Scientist: The target is a DUF433 domain-containing protein from a Chloroflexota bacterium: MESPTAHPHIYTSPEMHNGRPTIRGTGIQVQTIVGCVRVGYSIEEILEGYPLTRAQVYDALSYYYDHKEEVDKYIQANEEALWRAEHRVST

The starting design is an 87-residue minibinder: GSERGREIAERLRRALEEARRRPSKENFRELREALREAIRHPREVGDEVYREIMELLEEIGAEFYGWEFDFLVSRLRRLLEREAAAR

Predicted structure:
């Protein structure tokens, strides 16, 4: 399964976010872009929040739909971690 | 100025005060929702409220507030920088 040019702006590395798919040169994960779209932010709003190009944003979304189960797993894991962090604040 | 923007900025200020006074799931959810609305009215939010938000986040730690809060803070910062540059 080698199509490295199918999503030229996206890479994975064990050294970056535990292998979570990331936009090259930015540190911004694919799952963050997916999260923005899920809560209803427009592409224009995403570009206002992060210094990205449209090509990078669309490539992240394209990667998501090619790797949906993988990225959804990471999204769920982050939601569980956030719940634990909120618990630590209240103690 | 904008009457809705002023009301939204006031909601953000109240939500910030409550989250500082009593950290809780409810207060942080309200703060995030208030910030989501306030981002469209950066003039009414202003630099002082932004600085107070940054101080709160520094005290709590980045992991606590998650990706959407980080995104909204980044967006607010960039919008405020644009307004300062336009002056």
């Amino acid at each position: 399964m080698e199509s490295p040019t199918a999503h030229p702006h996206i890479y994975t590395s064990p050294e970056m976010h535990n292998g979570r798919p990331t936009i090259r040169g930015t540190g911004i994960q694919v799952q963050t872009i997916v999260g923005c779209v899920r809560v209803g932010y427009s592409i224009e709003e995403i570009l206002e929040g992060y210094p990205l190009t449209r090509a990078q944003v669309y490539d992240a979304l394209s990667y998501y739909y090619d790797h949906k189960e993988e990225v959804d797993k990471y999204i769920q894991a982050n939601e569980e971690a956030l719940w634990r962090a909120e618990h630590r604040v209240s103690t | 100025g904008s009457e809705r923007g002023r009301e939204i900025a006031e909601r953000l200020r109240r939500a910030l005060e409550e989250a500082r006074r009593r950290p809780s799931k409810e207060n942080f959810r309200e703060l995030r929702e208030a910030l989501r609305e306030a981002i469209r009215h950066p003039r009414e939010v202003g630099d002082e409220v932004y600085r107070e938000i940054m101080e709160l986040l520094e005290e709590i730690g980045a992991e606590f507030y998650g990706w959407e809060f980080d995104f909204l803070v980044s967006r607010l910062r960039r919008l405020l920088e644009r307004e300062a540059a336009a002056r």

Where do they meet?

Colleague: All the structures and outcomes here come from computation, not measurement. The binder's fourth helix supplies most of the interface. Its Phe71 sits among target Cys36, Tyr41, Ile46, Gly49 and Tyr50, while its Trp67 covers target Gly35, Cys36 and Val39. Beside that largely nonpolar patch, binder Arg75 forms salt bridges with target Glu45 and Glu48. Elsewhere, binder Pro23, Lys25 and Phe64 meet the target's C-terminal stretch around Glu86 and Val89.

Scientist: Taking that as the working design, what does K25R/E63K/F71Q do in the first round?

Colleague: It comes out far behind in the prediction, with no reliable bound arrangement. Glutamine puts a polar amide where the binder's Phe71 ring fills a nonpolar site. The other mutations alter a contact with target Glu86 and reverse a charge near target Leu82 and Ala85, so the blame may be shared.

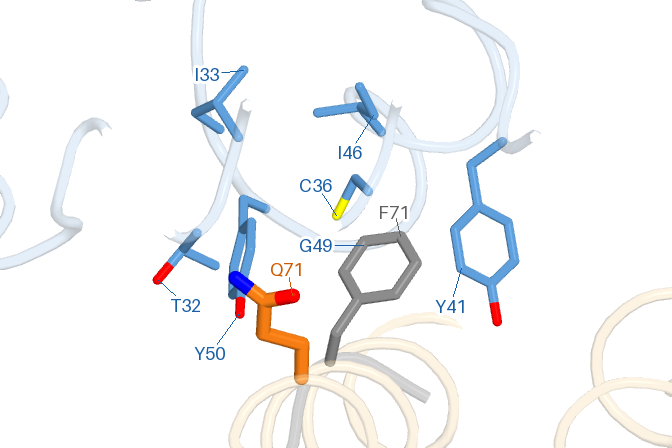
F71Q is overlaid on the earlier pose, with the old side chain gray, the new one orange, and target residues including Cys36, Tyr41 and Tyr50 blue. Here and below, any dashes link polar atoms that lie close in one sampled model; the description keeps to bonds found in a majority of the models.

Scientist: What about G66K/F71W?

Colleague: Predicted binding is greatly reduced, and the binder's placement becomes uncertain. Tryptophan is still aromatic but may be too bulky for the space between target Cys36 and Tyr50. Replacing the binder's flexible loop glycine, which grazes target Leu82, could also hurt.

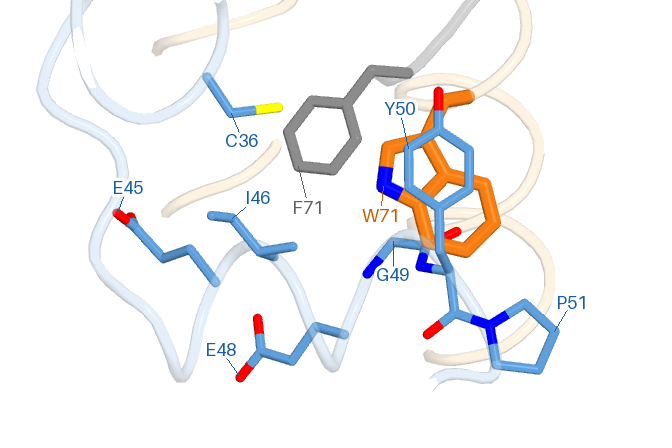
F71W is superimposed on the earlier pose near target Cys36, Ile46 and Tyr50.

Scientist: And F71Q by itself?

Colleague: It comes out behind, with no dependable pose. This isolates binder position 71 and suggests that an amide cannot replace the ring's packing against target Tyr41, Ile46 and Tyr50. The larger drop in the first round implies that the accompanying pair does additional harm there.

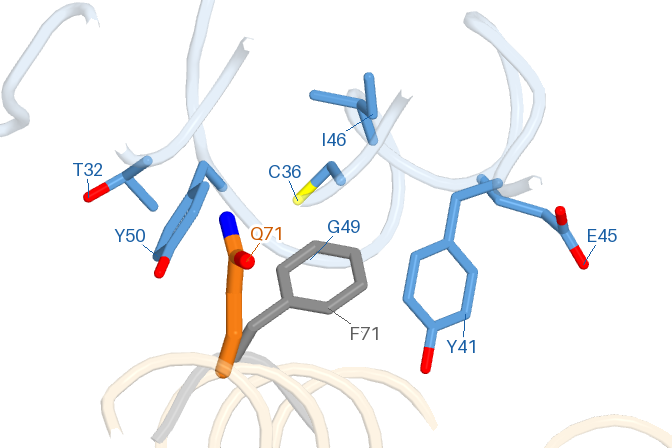
F71Q alone is laid onto the earlier pose among target Cys36, Tyr41, Ile46 and Tyr50.

Scientist: How does E63N/G66D/R78K fare?

Colleague: Predicted binding is reduced. Binder Arg78 hydrogen-bonds to the backbone of target Glu48 and lies against target Gly49, Tyr50 and Pro51. Lysine keeps the charge but lacks the flat guanidinium group that may suit this surface. The variant cannot be placed reliably, and the mutations near target Leu82 may contribute.

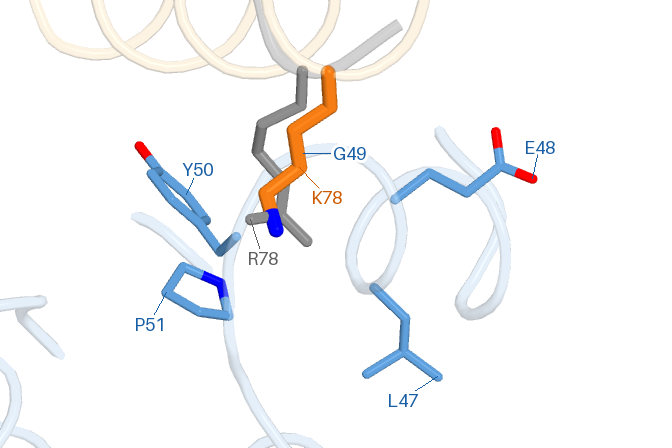
R78K is shown beside target Glu48, Gly49, Tyr50 and Pro51.

Scientist: What happens with M54F/Y65G/W67D?

Colleague: It falls behind in the prediction, and its contacts are uncertain. Aspartate is small and charged, probably a poor substitute for the broad ring covering target Gly35, Cys36 and Val39. Binder Tyr65 only brushes target Leu82 and binder Met54 has no consistent contact, but changing them might disturb the fold.

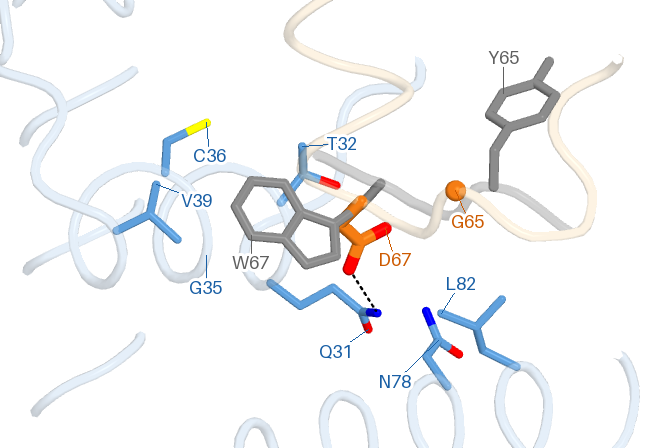
W67D and Y65G appear with target Gly35, Cys36, Val39 and Leu82.

Scientist: And F64I/R78I?

Colleague: This pair reduces predicted binding and leaves no trustworthy pose. An isoleucine side chain cannot reproduce binder Arg78's hydrogen bond to the target backbone. The binder also gives up the Phe64 ring resting on target Ala85, Glu86 and Val89, so either loss could matter.

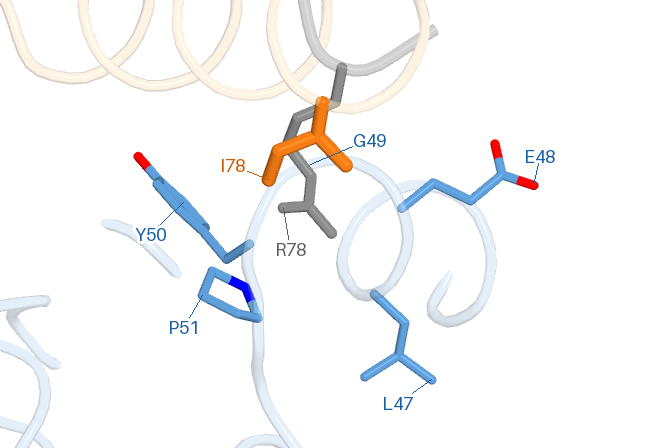
R78I is drawn against the target stretch from Leu47 to Pro51.

Scientist: What does the single mutation R36L do?

Colleague: It comes out behind in the prediction. Binder Arg36, on the second helix, only skims target Tyr41, and the leucine variant has no reliable placement. So faint a contact doesn't explain the loss.

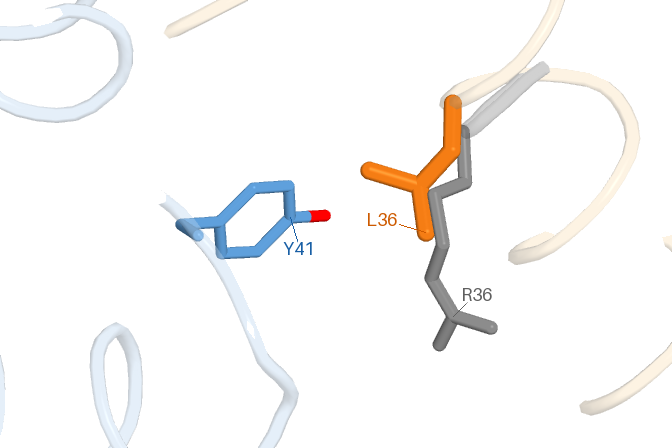
R36L is overlaid on the earlier pose next to target Tyr41.

Scientist: How about E68K/R75H?

Colleague: Predicted binding is sharply reduced, with no convincing complex. Binder Glu68 hydrogen-bonds to target Tyr41, and lysine swaps that acceptor for a positively charged donor. Histidine is shorter than arginine and mostly neutral, so it probably cannot keep the salt bridges to target Glu45 and Glu48. This round doesn't separate the two effects.

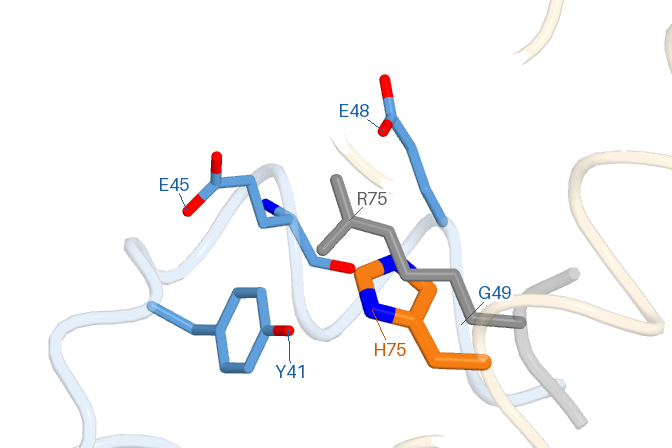
R75H is shown with target Tyr41, Glu45, Glu48 and Gly49.

Scientist: What does K25A give?

Colleague: Predicted binding is improved, and this replaces the start as the working design. Binder Lys25 rests against target Glu86, whereas alanine just grazes target His87. Binder Phe64 also loses its packing against target Ala85. These contacts don't explain the gain, though alanine may favor the binder's second helix.

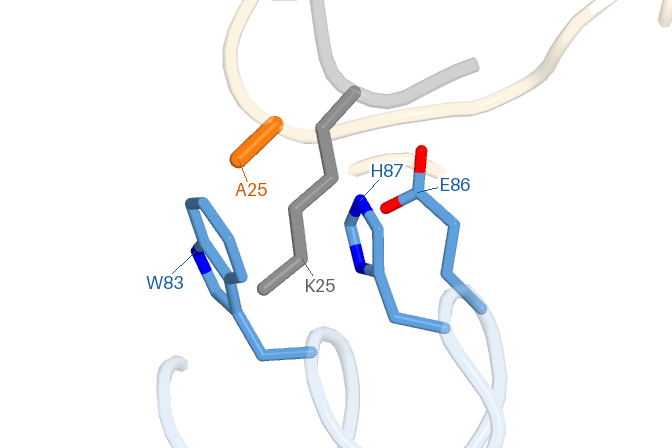
K25A appears near target Trp83, Glu86 and His87.

Scientist: On that background, what about F64V/G66F?

Colleague: The variant comes out behind in the prediction. Neither loop position holds a steady target contact in the working design, and of the new residues only valine brushes target Asn78 and Ala81. Binder Tyr65 gains packing against target Leu82, but binder Arg36 loses its packing against target Tyr41, and binder Arg40 its salt bridge to target Glu45. The cost may therefore be indirect.

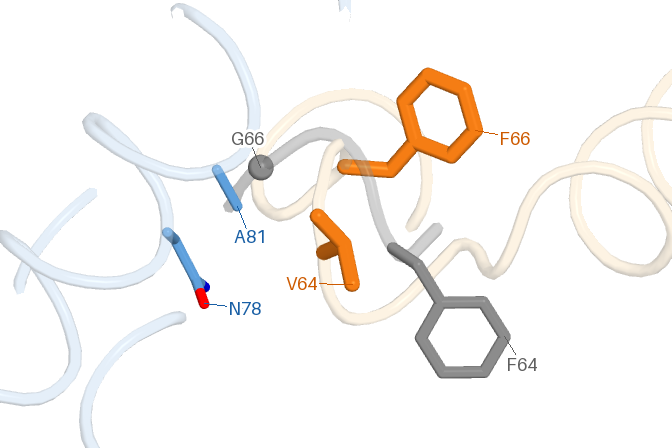
F64V and G66F are shown with target Asn78 and Ala81, the old binder laid onto the new pose.

Scientist: And F28N/E44D/V49A?

Colleague: It comes out ahead in the prediction, and all three mutations carry forward. Binder Phe28 scarcely reaches target Glu86, whereas asparagine packs against it and forms a hydrogen bond, a natural role for an amide. Binder Trp67 adds contacts with target Thr32 and Tyr41, and binder Phe71 with target Glu45, although binder Arg36 and Arg40 lose theirs. The new bond is a plausible cause, but the other two mutations, away from the interface, cannot be excluded.

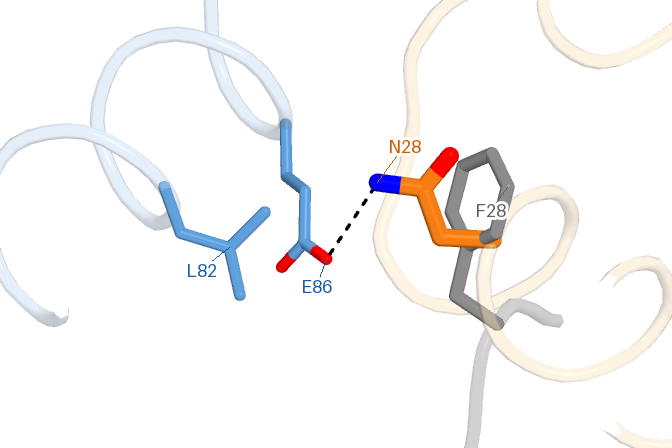
F28N is drawn beside target Leu82 and Glu86.

Scientist: What is the effect of R75N?

Colleague: Predicted binding is reduced. The short, neutral asparagine still touches target Gly49 but loses the salt bridges to target Glu45 and Glu48. Binder Trp67 and Phe71 shed some contacts too. Binder Arg36 and Arg40 regain target Tyr41 and Glu45, respectively, apparently without compensating. Position 75 seems to need reach and positive charge.

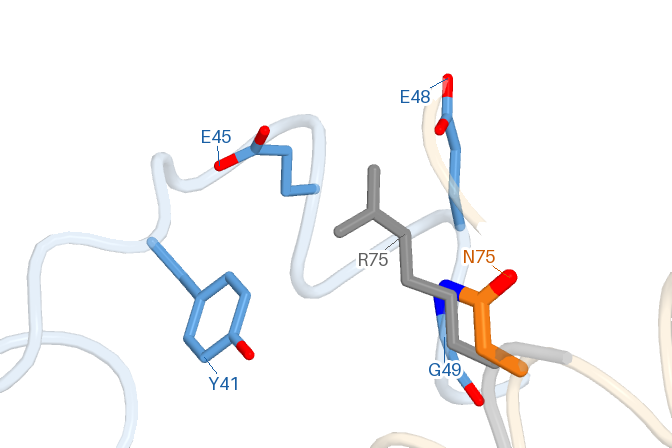
R75N appears with target Tyr41, Glu45, Glu48 and Gly49.

Scientist: How does P42A/L79V compare?

Colleague: It improves predicted binding and becomes the working design. Valine at binder position 79 lies against target Glu48, as leucine does, and position 42 makes no lasting contact either way. Binder Arg36 gains a hydrogen bond to target Tyr41. Removing a proline might let the second helix settle differently, but neither mutation is tested alone.

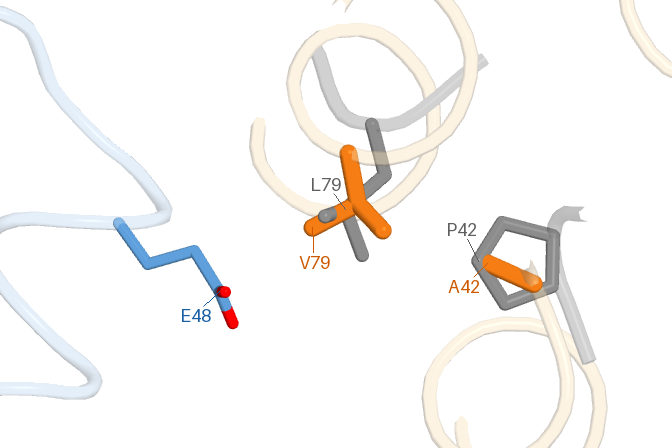
L79V and P42A are shown with target Glu48.

Scientist: What about I8V/F69L?

Colleague: The pair comes out ahead in the prediction and is kept. Both mutations shrink nonpolar side chains, on the binder's first and fourth helices, and neither position engages the target steadily before or after. Binder Glu68 gains packing against target Tyr41. An adjustment within the binder is possible, but the contacts offer little explanation.

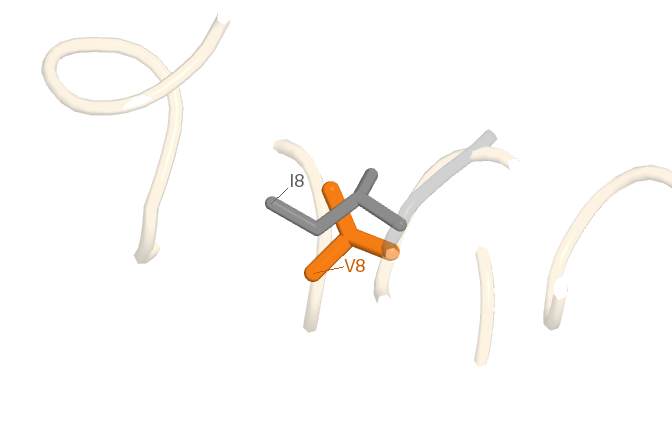
I8V is shown with no target residue close enough to draw.

Scientist: And R36I/F71Y?

Colleague: Here predicted binding is reduced. Tyrosine keeps most of the phenylalanine's contacts and hydrogen-bonds to the backbone of target Glu45, but loses target Ile46. Isoleucine gives up binder Arg36's hydrogen bond to target Tyr41 and hardly touches it. Either loss may be responsible, and a new hydrogen bond evidently guarantees no net gain.

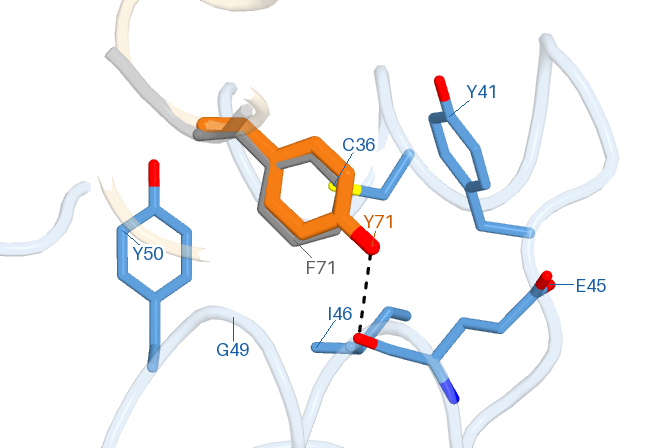
F71Y is drawn among target Cys36, Tyr41, Glu45, Ile46 and Tyr50.

Scientist: What comes of A25N/N28G?

Colleague: It lands behind in the prediction. In the working design, binder Ala25 and Asn28 both lie against target Glu86, with Asn28 supplying a hydrogen bond. The new Asn25 merely brushes target Trp83, and glycine has no side chain to offer. Binder Ser74 also loses its packing against target Tyr50. Releasing Glu86 is a likely cause, though both mutations could also loosen the helix.

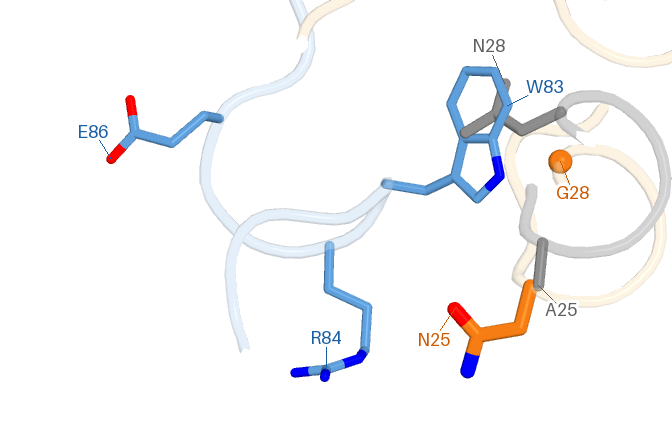
A25N and N28G appear near target Trp83, Arg84 and Glu86.

Scientist: How does R75K/R78K/V79A do?

Colleague: It comes out far behind in the prediction, with no credible pose. The lysines preserve charge, which suggests that charge alone is insufficient along target Glu45 to Pro51. They may miss arginine's reach and hydrogen-bonding geometry, while alanine trims the side chain lying against target Glu48. Their separate shares are unknown.

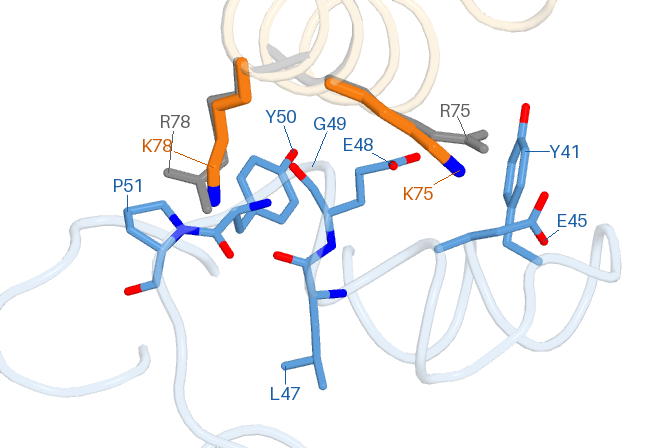
R78K and R75K are overlaid on the earlier pose near target Glu45, Glu48, Tyr50 and Pro51.

Scientist: Which design is best overall?

Colleague: The one carrying I8V/K25A/F28N/P42A/E44D/V49A/F69L/L79V, whose predicted binding is greatly improved over the start: GSERGREVAERLRRALEEARRRPSAENNRELREALREAIRHARDVGDEAYREIMELLEEIGAEFYGWELDFLVSRLRRVLEREAAAR

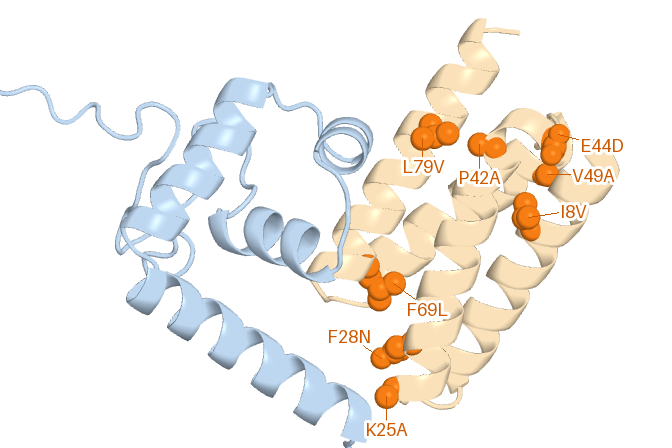
The final complex has the target in pale blue and the binder in pale orange, with side chains that differ from the start as orange spheres.

Scientist: So what does this target want from a binder?

Colleague: The predictions favor a helix with an aromatic center and arginines beside it. Binder Phe71 fills the patch around target Cys36, Tyr41, Ile46 and Tyr50, and binder Arg75 pairs with target Glu45 and Glu48. Single mutations support both choices. The case for a broad ring at binder position 67 and arginine at 78 rests on contacts and combined mutations.

Around that center, the favored design meets target Tyr41 with hydrogen bonds from binder Arg36 and Glu68 and nonpolar packing from binder Leu72. Binder Ser74 bonds to the backbone of target Gly49, while binder Val79 and Arg82 offer target Glu48 packing and a salt bridge. Near target Glu86, the predictions prefer a small alanine at binder position 25 and, less certainly, an amide at 28.

They disfavor glutamine at binder position 71, asparagine at 75 and leucine at 36. Variants that enlarge the ring at 71, put aspartate at 67 or trade Arg75 and Arg78 for lysines also fall behind, though always alongside other mutations. Every predicted gain leaves the central aromatic residues and arginines intact and changes the binder around them.